# Designing a minibinder against an archaeal hemerythrin-like protein

The starting design was an 87-residue minibinder that laid its β-sheet across a helical surface of the target, a hemerythrin-like domain-containing protein from Archaea. All structures and binding effects described here were computed, not measured.

Target sequence: MVTINELMIQEHIKLLRLLSEIGEKQQTDFFITKTLLNKFREAVQRHFFQEETIIFERVIKVRGKKDLIRLIKEHKEINELIDKIEKDIDFNLSPKIDNLKIVFINHSRFETETFYPRLDKELNNKIKIRLS

Starting binder sequence: QSRPVRRALATLREEGFIRDDSPEVSVEEFGDGSFRATFRRRDDDGDDERVRAAARVFNGNLYIFAVRVPDEDDDDFELFFAQRRLR

Predicted starting complex, target first:
Amino acid sequence: MVTINELMIQEHIKLLRLLSEIGEKQQTDFFITKTLLNKFREAVQRHFFQEETIIFERVIKVRGKKDLIRLIKEHKEINELIDKIEKDIDFNLSPKIDNLKIVFINHSRFETETFYPRLDKELNNKIKIRLS
Amino acid sequence: QSRPVRRALATLREEGFIRDDSPEVSVEEFGDGSFRATFRRRDDDGDDERVRAAARVFNGNLYIFAVRVPDEDDDDFELFFAQRRLR
């Protein structure tokens, strides 16, 4: 049986892989760096949309209102850091991705080590997940 | 209704999350290109359920998320995720 946390871990692995690639390529070619950043933006914004529209609304009944406020604030911060990096690339400035990596890694760890394990425990295998 | 909304609703019908006889409760479109919708339906046993859906277009792909929730047990729900290419 797939839990919400297991699904989110798989998504976070893909996002972290993209961030690692951006860090490795950022001094090589602005076109490659911008391409990878756009892939990360699309994947992370899709991930945030899924969380904010469907999952977080269900979670508010369980608990963790403070946790939801933190997570939504971190989603906004990550989006702003992506926009800043893209702007720097567009102006031929060296992009600084370290802060994006730190913020995203801390966000990812909180979700997968604390937030989603608590949610899965509270829901006690009542969730069915269907992908198409 | 916009074309992405019509496509998302068609996908939900194809996948059985909403039926032809599912009354639309609300559909709201937002300025960021997303929409949200709510429907009522009955399962095969005749029990009432609600479906909440959200969708967004990203780089020519439509992402559809939905939850189907029994009225009598809102802790026993099904999540649905789909991706469809618009072109």

Binder strand 5 paired with the target's terminal strand, with F77, L79 and F81 making backbone hydrogen bonds to target K128, R130 and S132. Binder strands 2 to 4 covered a helix, where S34, A54, R56 and F65 gathered around target F49. At the rim, binder E15, R52, D73 and D74 formed salt bridges with target R130, E57, K126 and K61, respectively.

Each variant was made from, and compared with, the current lead, the best design up to that point.

## The sheet face and its edge strand

V67W decreased predicted affinity. Valine in binder strand 4 had rested against target I54, whereas the tryptophan variant could not be placed reliably on the target. The large indole ring probably needed more room than the gap between sheet and helix offered.

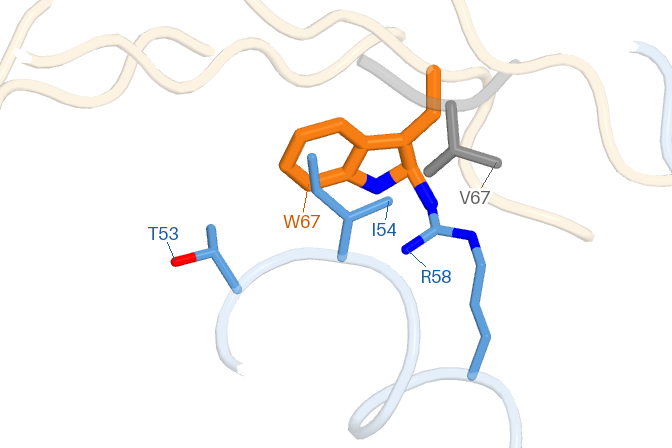
V67W is shown near target T53, I54 and R58, with the old side chain gray, the new one orange and target residues blue. Throughout, dashed lines are the polar contacts of just the one model drawn; only those that persist from model to model count as bonds in the text.

A82H was a poorer predicted binder. Alanine in strand 5 had sat against target S132, which histidine only grazed. Binder F30 and F65 picked up hydrophobic contacts, but E15 lost its hydrogen bonds and salt bridge to target R130 and S132. The bulkier residue may have disturbed the fit around the end of the target strand.

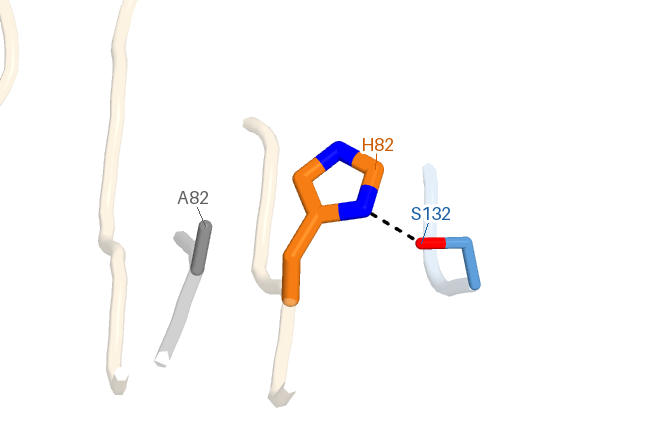
A82H is shown beside target S132.

With S34I+A66L+F77Q, predicted binding was much weaker, and no dependable pose emerged. Binder S34 had contacted target F49, A66 had skimmed I54, and F77 had lain against R58, L123 and I127. Crowding at the helix or a polar amide in place of the aromatic ring could have been responsible, but the effects could not be separated.

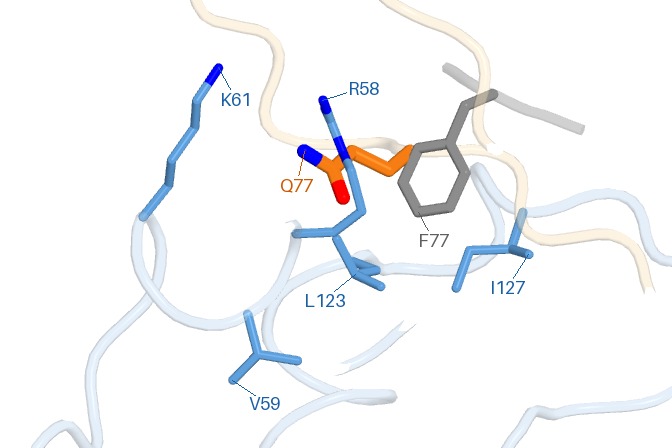
F77Q, overlaid on the earlier design's pose, is shown with target R58, V59, K61, L123 and I127.

D74R+E78A+A82S produced a large predicted loss and left the binding mode uncertain. Binder D74 had formed a salt bridge with target K61, E78 had lain along K128 and R130, and A82 had met S132. Removing acids and adding an arginine plausibly suited this positively charged region poorly, although no single change could be blamed.

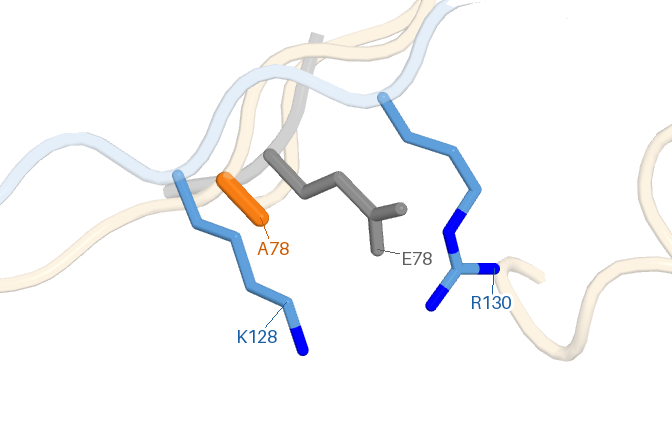
E78A is shown with target K128 and R130.

Predicted affinity also decreased sharply for R56F+N59F+F77I, whose placement was unresolved. The changes replaced an arginine lying against target F49, an asparagine hydrogen-bonded to target E42, and the ring beside target L123 and I127. Phenylalanine could not have reproduced the asparagine's side-chain hydrogen bond, but that was only one possible cause.

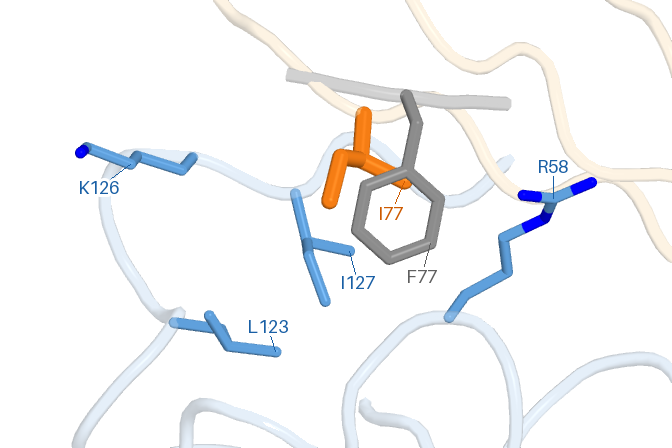
F77I is shown with target R58, L123, K126 and I127.

## Around target F49

S34W was predicted to diminish binding greatly. The small serine in strand 2 had fitted against target F49, and with tryptophan there the model found no convincing arrangement. An aromatic partner can suit a phenylalanine, but this site appeared to lack the space.

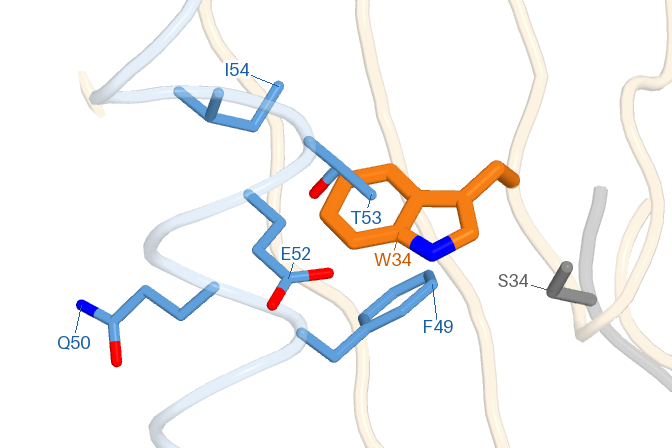
S34W, overlaid on the earlier design's pose, is shown with target F49, Q50, E52, T53 and I54.

R56I was a far poorer predicted binder, again without a trustworthy pose. Arginine in strand 3 had lain against target F49. A long, flexible side chain can drape over an aromatic ring while keeping its charged tip in water, and short, branched isoleucine probably could not fill that role.

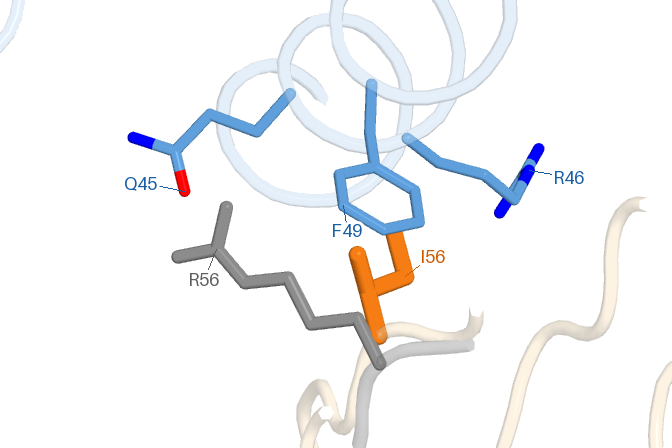
R56I, overlaid on the earlier design's pose, is shown with target Q45, R46 and F49.

## The rim and the hydrophobic center

R52M left predicted affinity about the same. Binder R52 had formed a salt bridge with target E57, while methionine leaned against target R58 instead. Binder R36 took over the bridge to E57, which may explain why the arginine was dispensable. The starting design remained the current lead.

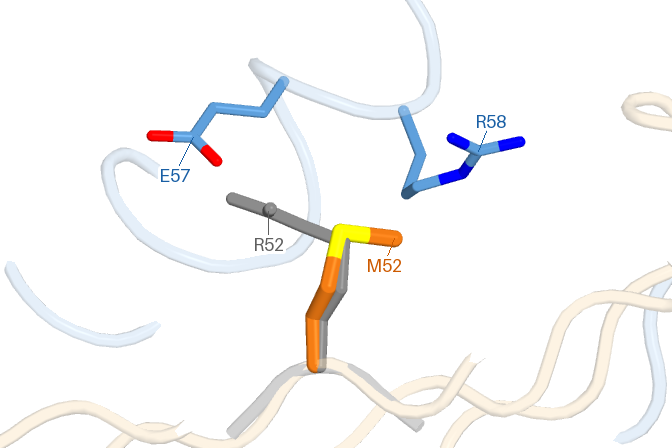
R52M is shown with target E57 and R58.

R41Q increased predicted affinity and became the current lead. Neither residue at this strand 2 position made steady contact with the target. Elsewhere, binder V67 gained contact with target R58, while target R130 lost its salt bridge to E15 and its packing with F17 and E78, and came close to the like-charged binder R68. These shifts did not explain the predicted gain, though removing a positive charge may have helped against a basic surface.

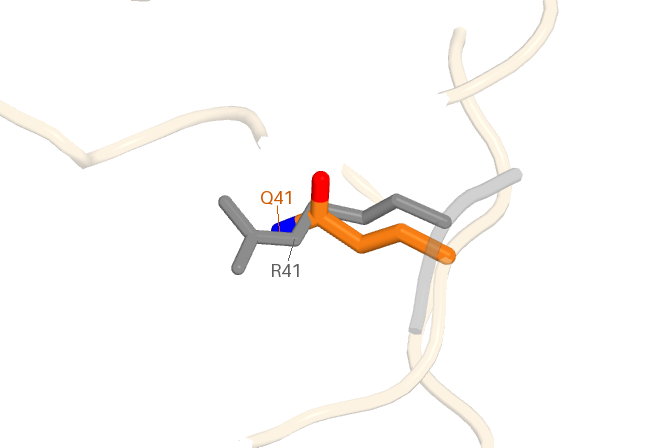
R41Q is shown, with no target residue close enough to be drawn.

T11V+V67A+F81I made little difference to predicted binding and was not kept. Binder position 11 stayed away from the target, and A67 only brushed target I54, where valine had met both I54 and R58. I81 kept the backbone hydrogen bonds and the contact with target L131 but lost phenylalanine's reach to L7, Q50 and I129. Binder E15 regained its salt bridge to target R130, so losses and gains may have balanced.

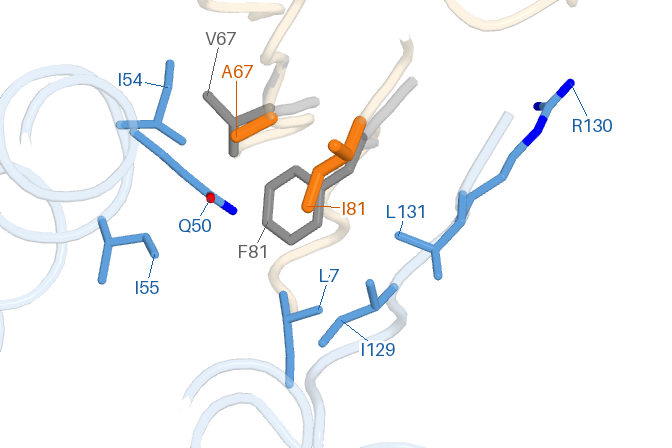
F81I and V67A are shown with target L7, Q50, I54, I55, I129, R130 and L131.

For E15A+Y63W+F65Y, predicted binding was far weaker and the complex could not be modelled with confidence. Binder E15 had hydrogen-bonded to target R130 and S132, Y63 had lain against R46, and F65 had met F49 and Q50. Losing the glutamate, enlarging a ring or adding a hydroxyl within the interface could each have contributed.

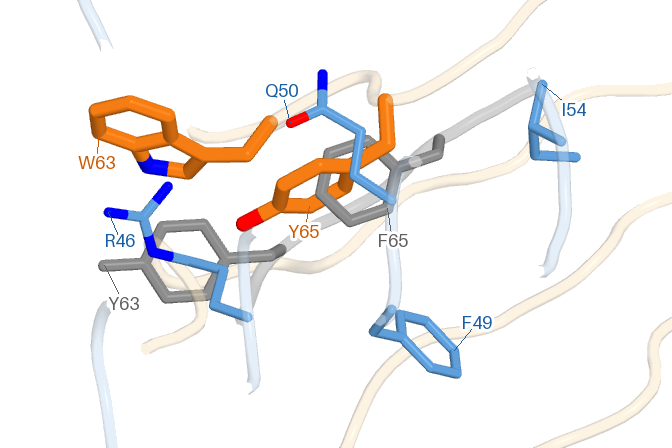
Y63W and F65Y, overlaid on the earlier design's pose, are shown with target R46, F49, Q50 and I54.

## The paired strands and their neighbors

D76V had no clear effect on predicted affinity and was set aside. Valine in this binder loop rested against target K126, which aspartate had hardly reached, but binder D73 lost its salt bridge to the same lysine. The exchange was apparently about even.

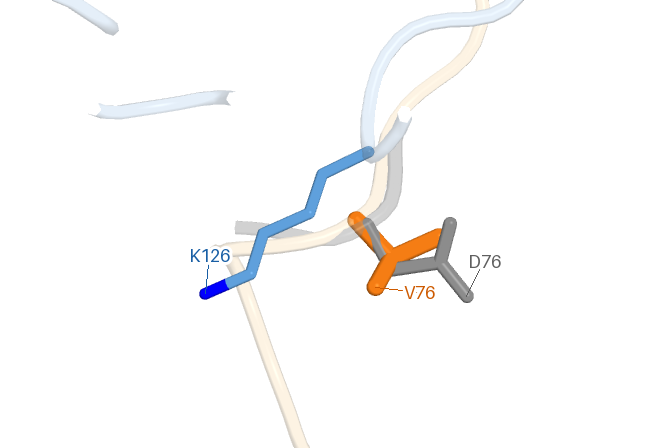
D76V is shown beside target K126.

F77V gave a predicted loss. Valine kept the backbone hydrogen bonds to target K126 and K128 but gave up the ring's contacts with R58, L123 and I127. Binder V67 and D74 also lost their hold on target R58, and D73 its salt bridge to K126. In this sequence, the ring seemed to support a wider network around R58.

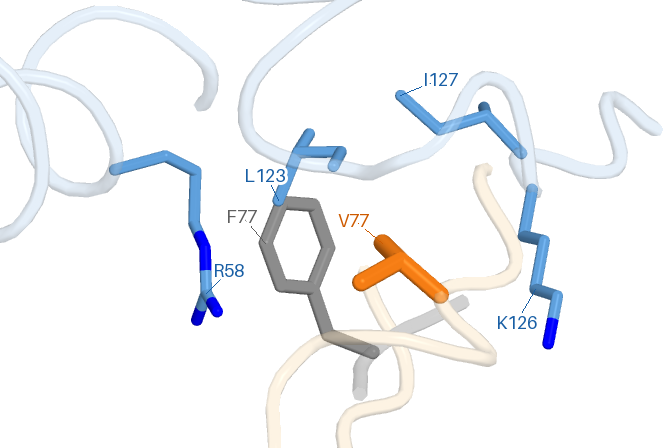
F77V is shown with target R58, L123, K126 and I127.

R52N+Y63V+L79M was predicted to diminish binding. Binder N52 lost the salt bridge to target E57, which R36 took up, and V63 still met target R46. M79 preserved the strand pairing and contact with target I129, trading I4 for I55 and I127. Binder S34 and A54 slipped away from target F49, suggesting a less snug sheet even though binder F58 now reached that ring. The changes were not tested individually.

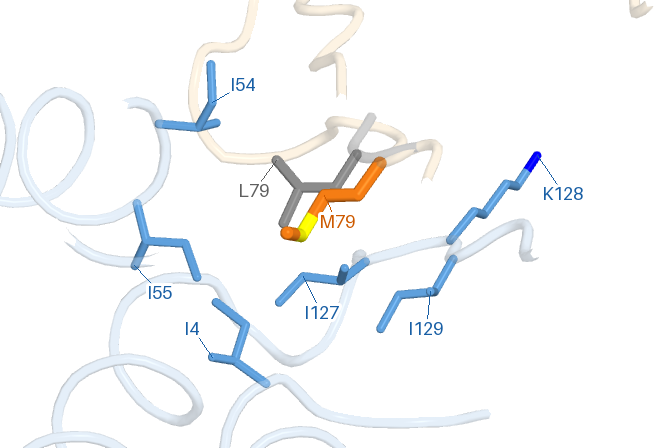
L79M is shown with target I4, I54, I55, I127, K128 and I129.

Predicted affinity increased with R52H+R56K+F81I, which became the current lead. Binder H52 exchanged the salt bridge to target E57 for a hydrogen bond and packing with target R58. K56 stayed against target F49, consistent with a preference for a long, basic side chain. I81 again kept the strand pairing and target L131 while giving up the ring's other contacts. Nearby, binder R36 met target T53 and Y63 hydrogen-bonded to R46. The credit belonged to the combination, since none of its changes was isolated.

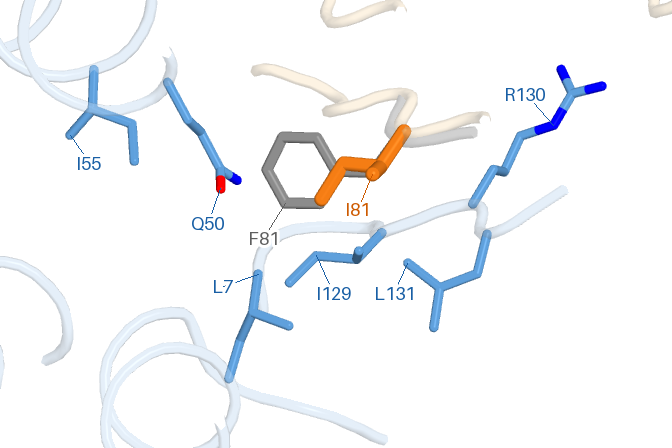
F81I is shown with target L7, Q50, I55, I129, R130 and L131.

Q83E left predicted binding essentially unchanged and was not carried forward. Both residues sat at the fringe of target S132, so the new charge had no evident partner. Binder Y63 lost its hydrogen bond to target R46 at little apparent cost.

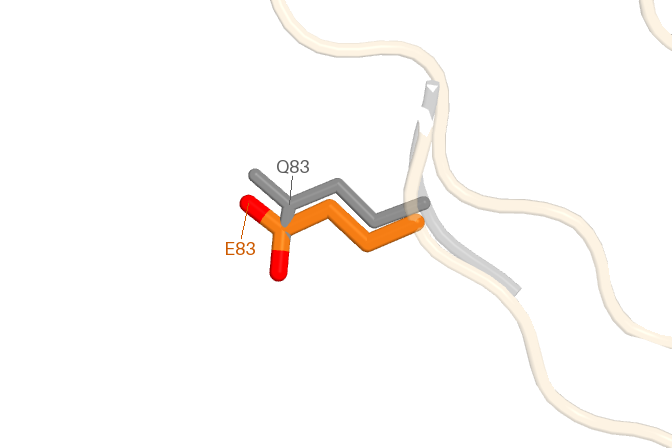
Q83E is shown, with no target residue close enough to be drawn.

S34L+R36T+H52N brought a large predicted loss, with no reliable docking arrangement. Binder S34 had met target F49, R36 had contacted T53 and formed a salt bridge with E57, and H52 had hydrogen-bonded to R58. Enlarging position 34 may have crowded F49, as tryptophan seemed to do, but shortening the other side chains could have mattered as much.

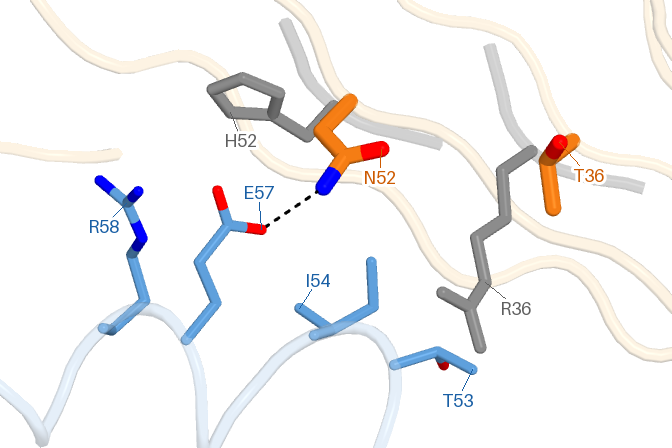
H52N and R36T are shown with target T53, I54, E57 and R58.

F77V, now made in the lead carrying R52H+R56K+F81I, was predicted to boost binding greatly and was kept. Here phenylalanine had touched target L123 and I127, but no longer contacted R58 or made the backbone hydrogen bonds. Valine restored those bonds to target K126 and K128. Binder D74 and D76 engaged K126, and I81 reached target L7, although D74 lost its salt bridge to K61.

Valine favors β-strands and probably let this edge settle against the target. Earlier, the same change had removed the R58 contact with no backbone pairing to recover, which may explain the opposite predictions.

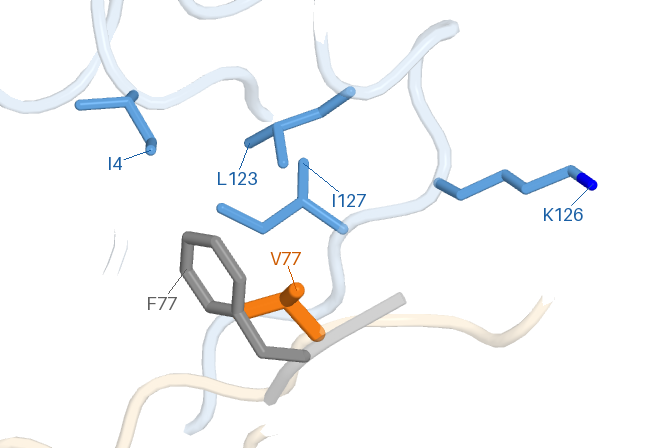
F77V is shown with target I4, L123, K126 and I127.

## The assembled interface

The best design overall carried R41Q+R52H+R56K+F77V+F81I. It was a far better predicted binder than the start, and its interface was modelled with confidence.

Final binder sequence: QSRPVRRALATLREEGFIRDDSPEVSVEEFGDGSFRATFRQRDDDGDDERVHAAAKVFNGNLYIFAVRVPDEDDDDVELFIAQRRLR

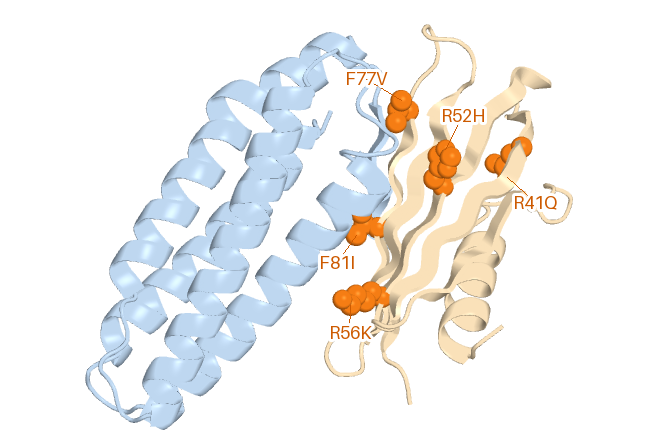
The final complex is shown with the target pale blue, the binder pale orange and the side chains that differ from the start as orange spheres.

## What the target wants from a binder

The predictions favored an edge strand paired with target K126 through S132, with hydrophobic side chains at binder positions 77, 79 and 81. L79 and I81 met target I4, L7, I127, I129 and L131. Valine was preferred at 77 only after R52H+R56K+F81I, so size there had to be judged in context. Alanine was favored over histidine at 82, and binder E15 and R84 added hydrogen bonds at the end of the target strand.

Over the helix, the favored arrangement surrounded target F49 with small residues at binder positions 34 and 54, a long basic residue at 56 and phenylalanine at 65. Binder F58 and Y63 covered target R46, while V67 and H52 met target R58. Rim salt bridges were often exchangeable, and neutral glutamine was preferred to arginine at binder position 41.

The predictions argued against tryptophan at binder positions 34 and 67 and isoleucine at 56. Less certainly, they also discouraged stripping acidic residues from beside the target's lysines and arginines. Overall, they favored a close-fitting sheet with intact backbone pairing over added bulk.